# Editing a nanobody against a methylated-DNA-[protein]-cysteine S-methyltransferase DNA binding domain-containing protein

Bacterial target: MLTLVRRIPRGRVATYGDVAELAGRPRAWRAVGTIMSNCRSPTVPCHRVVGAGGRLGGYSEPWRKRQLLREEGIVVGRRAIRQFSQVRWTPR

Starting nanobody, numbered sequentially like the target: EVQLVESGGGLVQAGGSLGLSCSASGLTLSTNVNGWYRQAPGKQREFVARIGTKGVTIYADTVKGRFTISRDNAKNTVYLQMNSLKPEDTAVYYCSSVDGYDNEYWGQGTLVTVSS

Modelled complex:
Amino acid sequence: MLTLVRRIPRGRVATYGDVAELAGRPRAWRAVGTIMSNCRSPTVPCHRVVGAGGRLGGYSEPWRKRQLLREEGIVVGRRAIRQFSQVRWTPR
Amino acid sequence: EVQLVESGGGLVQAGGSLGLSCSASGLTLSTNVNGWYRQAPGKQREFVARIGTKGVTIYADTVKGRFTISRDNAKNTVYLQMNSLKPEDTAVYYCSSVDGYDNEYWGQGTLVTVSS
Repeated sequence: MLTLVRRIPRGRVATYGDVAELAGRPRAWRAVGTIMSNCRSPTVPCHRVVGAGGRLGGYSEPWRKRQLLREEGIVVGRRAIRQFSQVRWTPR
Repeated sequence: EVQLVESGGGLVQAGGSLGLSCSASGLTLSTNVNGWYRQAPGKQREFVARIGTKGVTIYADTVKGRFTISRDNAKNTVYLQMNSLKPEDTAVYYCSSVDGYDNEYWGQGTLVTVSS
């Protein structure tokens, strides 16, 4: 799973469902969300994994996720990433 | 007082190039997400390019490979280099800046006209 997350380029994002689908477990998106919220690796871009429609969701460290996304040119609105379809990563 | 002032707009022939500048006063661009947007007559404003606080760039698909956004922190200025211009690039171009509190600032715009 973390290897798949490393593939997300800077300035792009994927949903929990996107990651679950790439992992071959399309119904496991809630489990992906839990793994991402507990992500502590400095080398894995867990901040690039977001909720459906680009929603940041969750309560743990939303300001840091927001800061990291802004560092990569992603504008985060009140509830979701602005222009989410334009920054959504679709490998293939 | 916060001001964003675009400059460099004008008339250019198709295939030509044009450089836009956006100078800021009253805010520091290096700590903001900065961008360029454009609005053609009768159309909605659309995203062109953004540059993040660490210099990562994002482009709309329609301009990728032709346009380059950059920022000079010492001059507090954001640039948009536009190459291989097409008539469909004709629009008023707006500079934007979004701070860490989600305050969004806009310039008044500069007109770019690309003649066929």

All structures and binding effects here are computed rather than measured, and may be mistaken.

## T31I/R50Q/G52F

Q: The binder's Thr31 (CDR1) makes a backbone hydrogen bond to target Arg70. In CDR2, Arg50 hydrogen-bonds to the target's Gly73 backbone and Gln83 and rests against Val75, while Gly52 skims target Arg70 through Gly73. What does T31I/R50Q/G52F do?

A: Computed binding goes down sharply, with no reliable pose, so the start remains the incumbent. Phenylalanine may not fit where glycine did, but no edit can be singled out.

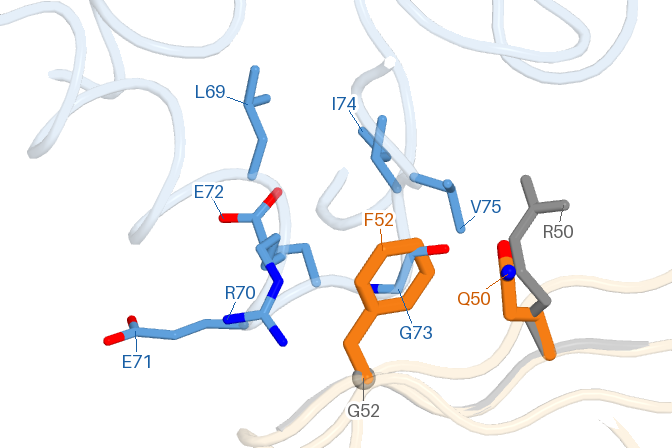
R50Q/G52F laid onto the earlier pose near target Leu69 through Val75, with old side chains gray, new ones orange and target residues blue. Dashes in these pictures mark polar contacts in a single prediction; the description keeps to bonds found in a majority of the models.

## I58L

Q: The binder's Ile58 (CDR2) lies against target Gly11, Gly73 and Val87. Does I58L matter?

A: It is predicted to be harmless but no better, and is not kept. Leucine only grazes target Gly11, Arg12 and Val87, suggesting some tolerance for looser packing.

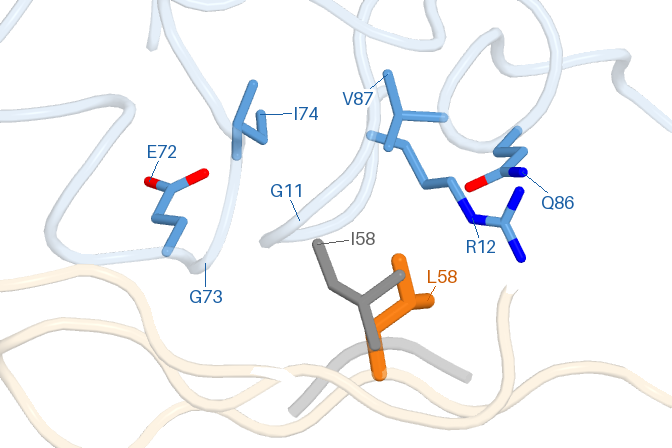
I58L among target Gly11, Arg12, Gly73 and Val87.

## N32T/V33I/R50K

Q: In CDR1, Asn32 brushes target Arg70, and Val33 nestles against target Arg70, Gly73 and Val75. The binder's Arg50 bonds to target Gly73 and Gln83. How does N32T/V33I/R50K fare?

A: It scores far below the incumbent and cannot be placed confidently. Lysine keeps arginine's charge but perhaps not its hydrogen-bond geometry, though any of these edits could contribute.

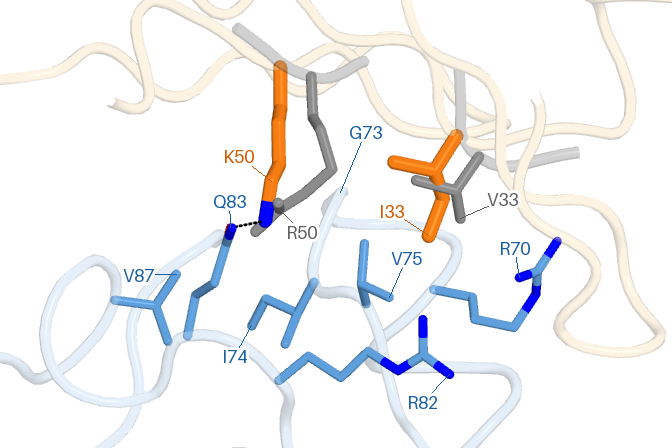
V33I/R50K near target Arg70, Gly73, Val75 and Gln83.

## V33Y

Q: What if the binder's Val33, against target Arg70, Gly73 and Val75, is changed alone, with V33Y?

A: This is predicted to weaken binding greatly, and no dependable pose emerges. The site probably lacks room for a ring.

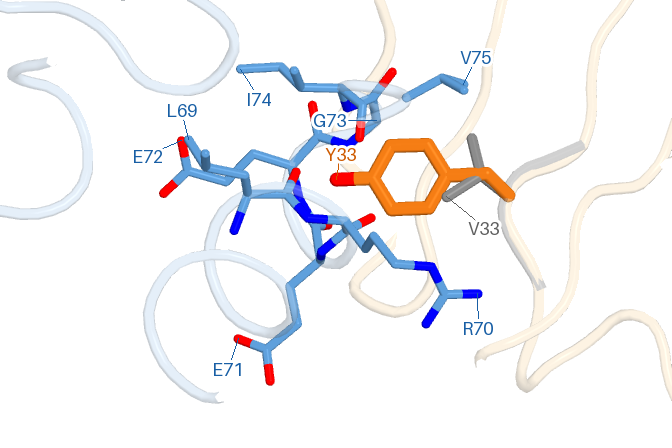
V33Y laid onto the earlier pose beside target Arg70, Gly73 and Val75.

## D102Y

Q: The binder's Asp102 (CDR3) forms a salt bridge with target Arg66. What follows from D102Y?

A: The edit is expected to enhance affinity, and this variant becomes the incumbent. Tyrosine lies along the target's Val76, Gly77 and Arg78, although binder Val33 loses touch with target Val75. A broad ring covering this loop seems worth more than the charge pair.

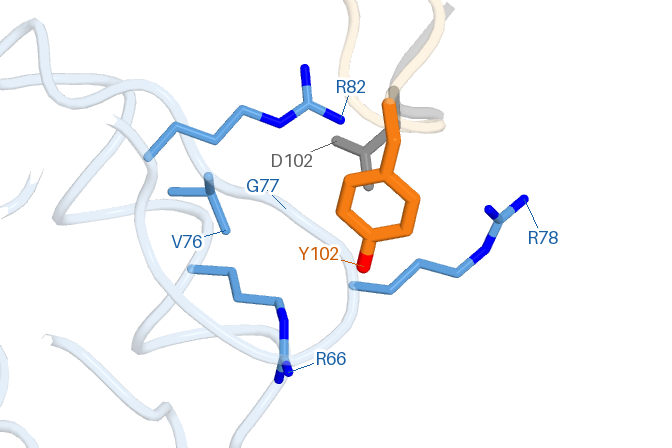
D102Y with target Arg66, Val76, Gly77 and Arg78.

## E104D

Q: The binder's Glu104 (CDR3) pairs with target Arg82. What happens when E104D shortens it?

A: Computed binding is essentially unchanged, so glutamate stays. Aspartate keeps the salt bridge, and binder Tyr102 adds a backbone hydrogen bond to target Arg82. Either acid apparently reaches.

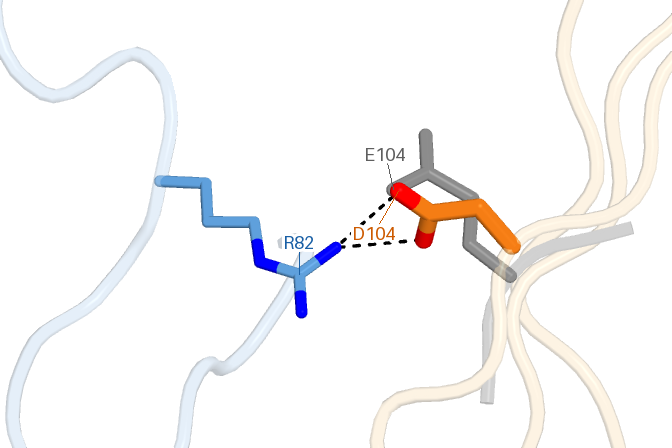
E104D beside target Arg82.

## N32D/R50T/G100A

Q: The binder's Asn32 and Gly100 (CDR3) only brush target Arg70, while its Arg50 engages target Gly73, Val75 and Gln83. What of N32D/R50T/G100A?

A: The variant scores above the incumbent, and all three edits carry forward. Thr50 retains only the hydrogen bond to the target's Gly73 backbone, while Asp32 and Ala100 remain marginal. Binder Val33, Phe47 and Ile58 gain packing against target Val75, Gln83 and Ile74, respectively. Removing a long cation may let the binder settle closer to this arginine-rich target, but the credit cannot be divided.

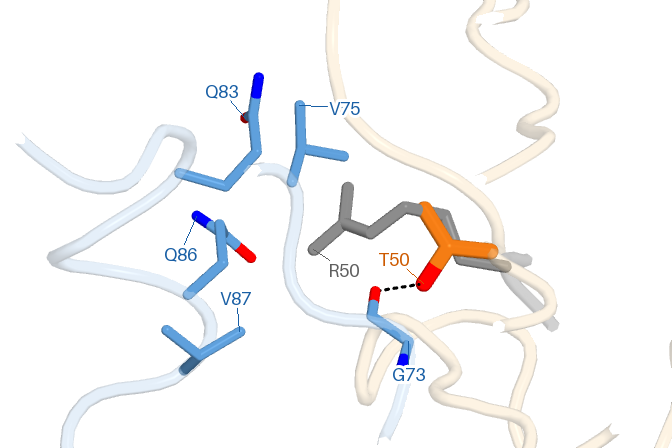
R50T near target Gly73, Val75 and Gln83.

## V56Y

Q: The binder's Val56 (CDR2) rests against target Arg10 and Glu72. Where does V56Y lead?

A: It is predicted to strengthen binding, giving a new incumbent. Tyrosine touches the same residues, and its ring probably covers more of their long side chains.

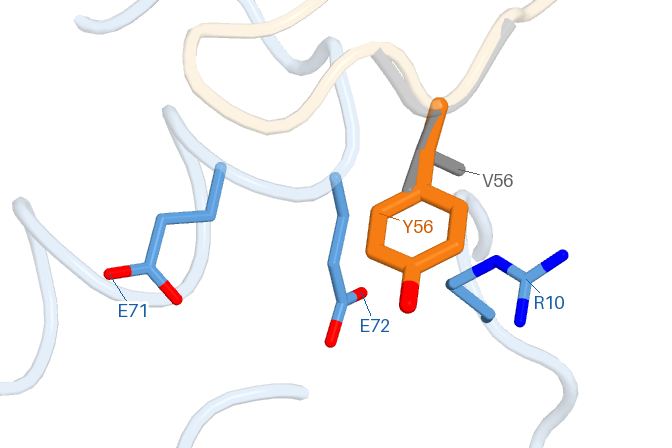
V56Y with target Arg10, Glu71 and Glu72.

## D32L/G55I/Y56R

Q: The binder's Asp32 and Gly55 (CDR2) skim target Arg70 and Glu71, respectively, and its Tyr56 meets target Arg10 and Glu72. How does D32L/G55I/Y56R compare?

A: It is predicted to be very harmful, leaving no trustworthy pose. The new arginine might repel target Arg10, or isoleucine might strain a turn suited to glycine; the causes are not separated.

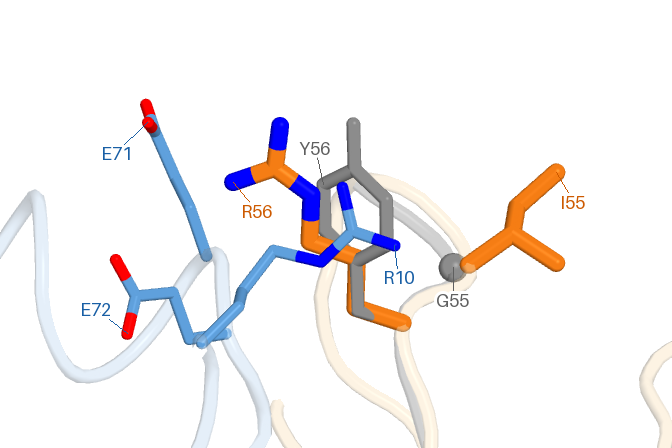
G55I/Y56R near target Arg10, Glu71 and Glu72.

## D99Y

Q: In the incumbent, binder Asp99 (CDR3) makes only glancing contact with target Arg70. What does D99Y bring?

A: Computed binding goes down, and the edit is dropped. Tyr99 is just as peripheral. Binder Tyr101 gains contact with target Arg78, but binder Tyr102 loses its packing against target Val76 and Gly77 and a hydrogen bond it has by now formed with Arg66. The edit seems to rearrange CDR3 at its neighbour's expense.

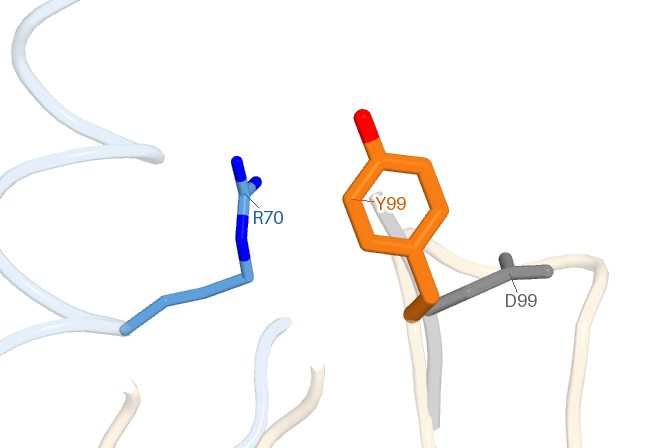
D99Y beside target Arg70.

## T53W

Q: The binder's Thr53 (CDR2) leans on target Arg70, and their backbones share a hydrogen bond. What is the effect of T53W?

A: It is expected to reduce affinity severely. Tryptophan touches and hydrogen-bonds to target Glu71 instead, and the Arg70 contacts vanish. Its bulk likely prevents the close approach that backbone pairing requires.

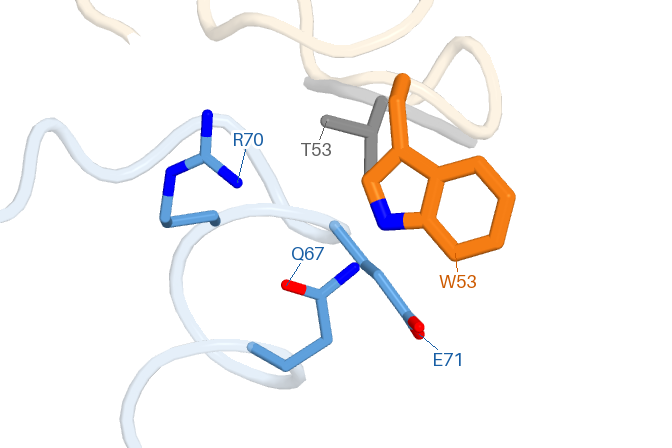
T53W with target Gln67, Arg70 and Glu71.

## V33I

Q: The binder's Val33 now fits against target Arg70, Gly73, Ile74 and Val75. What does V33I do alone?

A: It scores below the incumbent. Isoleucine keeps these contacts except Ile74, and the binder's framework Tyr37 loses a hydrogen bond to target Gln83. Even one extra carbon may push the surfaces apart, consistent with tyrosine's larger predicted penalty.

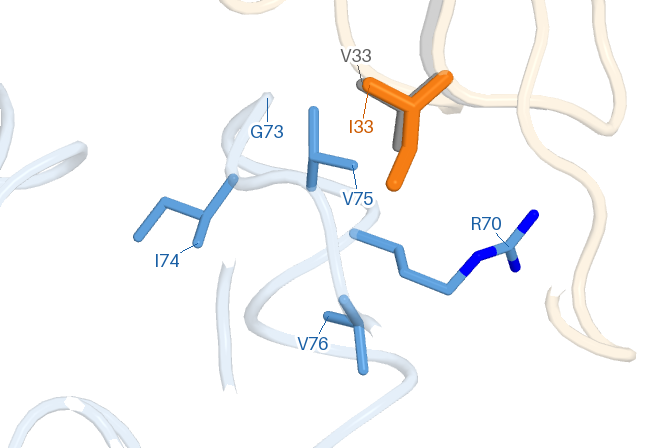
V33I against target Arg70, Gly73, Ile74 and Val75.

## Y56N

Q: The binder's Tyr56 covers target Arg10 and Glu72. How does the small, polar substitution Y56N fare?

A: Computed binding falls steeply, and the pose becomes uncertain. Since valine also serves here, the likely problem is lost nonpolar surface more than size.

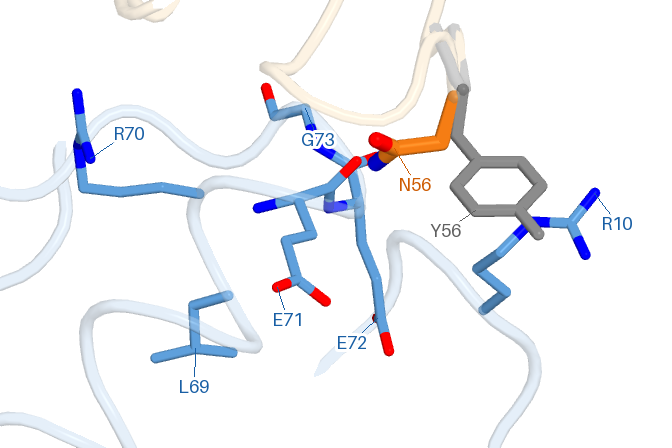
Y56N laid onto the earlier pose near target Arg10 and Glu72.

## I58F

Q: The binder's Ile58 now contacts target Gly11, Gly73, Ile74 and Val87. What comes of I58F?

A: The edit is predicted to weaken binding greatly. Phenylalanine keeps Val87 but trades the rest for target Arg12 and Gln86. A recess that accepts isoleucine or leucine appears too tight for a ring.

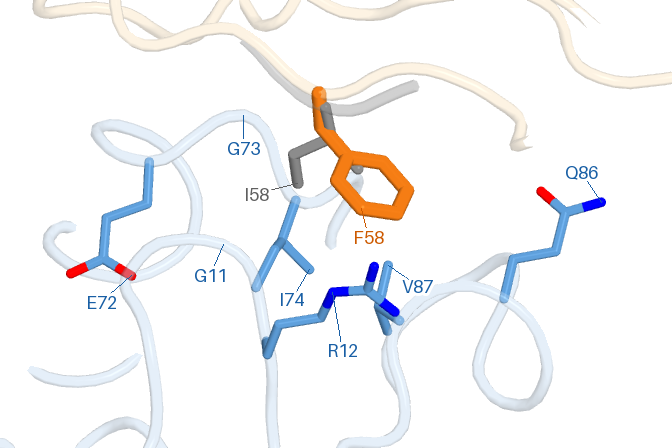
I58F among target Gly11, Arg12, Gly73, Ile74, Gln86 and Val87.

## Y101L/Y102D/E104L

Q: In CDR3, Tyr101 grazes target Arg78, Tyr102 bonds to target Arg66 and lines Val76 through Arg78, and Glu104 pairs with target Arg82. What about Y101L/Y102D/E104L?

A: The combination is predicted to be harmful. Asp102 takes over the Arg82 salt bridge, touches target Gly77 and Arg78 and bonds to the latter's backbone, but misses Arg66 and Val76. Both leucines make little contact, and binder Tyr37 and Phe47 lose interactions with target Gln83. Losing the ring at 102 plausibly matters, given D102Y, but is not isolated here.

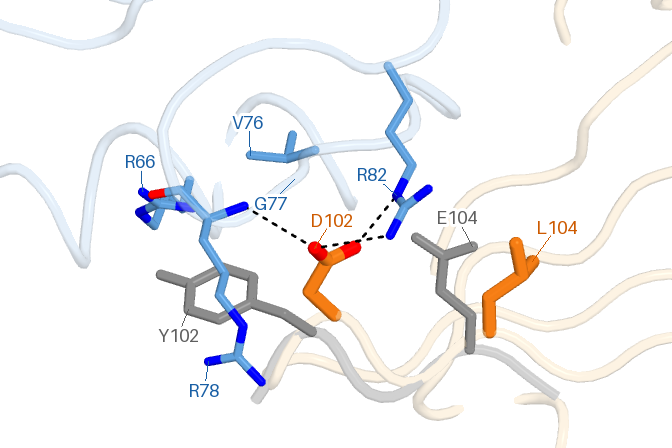
Y102D/E104L with target Arg66, Val76, Arg78 and Arg82.

## Y56E

Q: With binder Tyr56 against target Arg10 and Glu72, what does the negative charge of Y56E do?

A: The variant scores far below the incumbent and has no convincing pose. Glutamate could attract Arg10 but repel Glu72, and like asparagine it probably offers too little nonpolar surface.

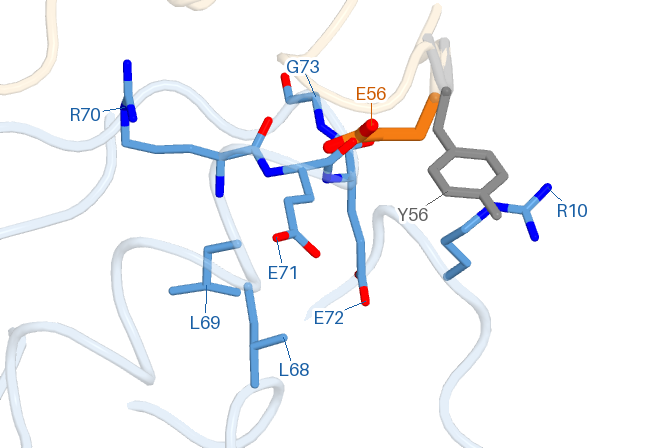
Y56E laid onto the earlier pose near target Arg10 and Glu72.

## T50Y

Q: The binder's Thr50 hydrogen-bonds to the target's Gly73 backbone. What happens with T50Y?

A: A large drop in affinity is expected, and the binder cannot be placed reliably. Both threonine and long, flexible arginine make that bond, so the trouble may be a rigid ring that cannot position its hydroxyl.

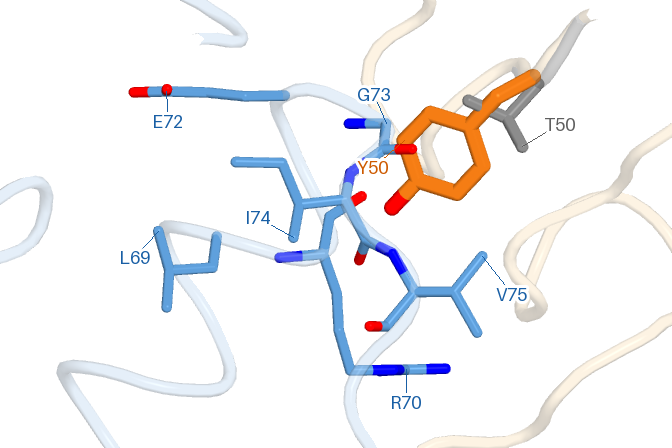
T50Y laid onto the earlier pose near target Gly73, Ile74 and Val75.

## D32L/Y56E/Y102K

Q: The binder's Asp32 skims target Arg70, its Tyr56 covers target Arg10 and Glu72, and its Tyr102 spans target Arg66 and Val76 through Arg78. How does D32L/Y56E/Y102K do?

A: Computed binding goes far down, without a credible pose. Y56E alone does as much, so little can be learned about the other edits, though lysine might be repelled by the nearby target arginines.

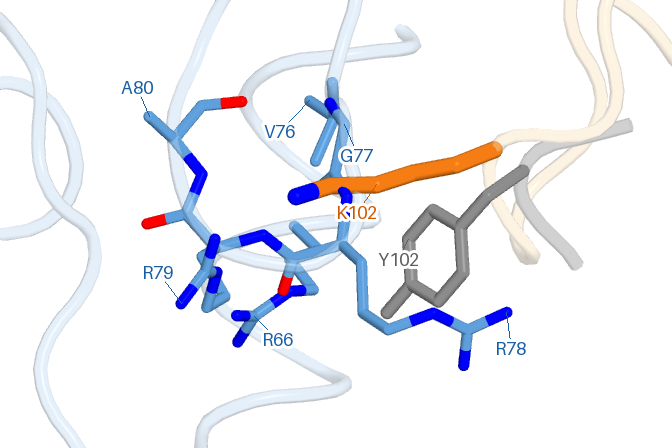
Y102K laid onto the earlier pose near target Arg66 and Val76 through Ala80.

## What this target wants from a binder

The best design carries N32D/R50T/V56Y/G100A/D102Y. It scores far above the start, and its modelled interface is confident.

Final nanobody: EVQLVESGGGLVQAGGSLGLSCSASGLTLSTDVNGWYRQAPGKQREFVATIGTKGYTIYADTVKGRFTISRDNAKNTVYLQMNSLKPEDTAVYYCSSVDAYYNEYWGQGTLVTVSS

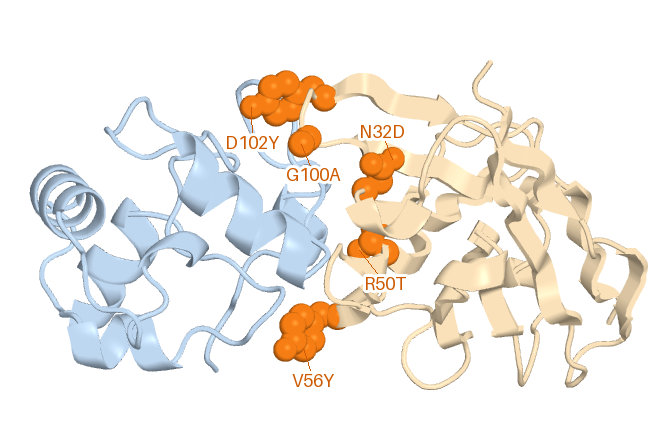
The final complex, with the target pale blue, the binder pale orange and side chains that differ from the start as orange spheres.

The predictions favor a close fit along the target's Arg70 through Val75. On the binder, that means valine at 33, threonine at 53 for backbone pairing with target Arg70, and a hydrogen-bond donor at 50 for the target's Gly73 backbone, threonine in the best design. Binder position 58 suits isoleucine or leucine near target Gly11 and Val87.

Around that core, they favor tyrosine at 56, over target Arg10 and Glu72, and at 102, over target Arg66 and Val76 through Arg78. Either acid at 104 pairs with target Arg82. The binder's framework Tyr37 and Phe47 meet target Gln83, and its Asp61 pairs with target Arg12, though none was edited.

They argue against aromatic rings at binder positions 33, 50, 53, 58 and 99, even slight enlargement at 33, and asparagine or glutamate at 56.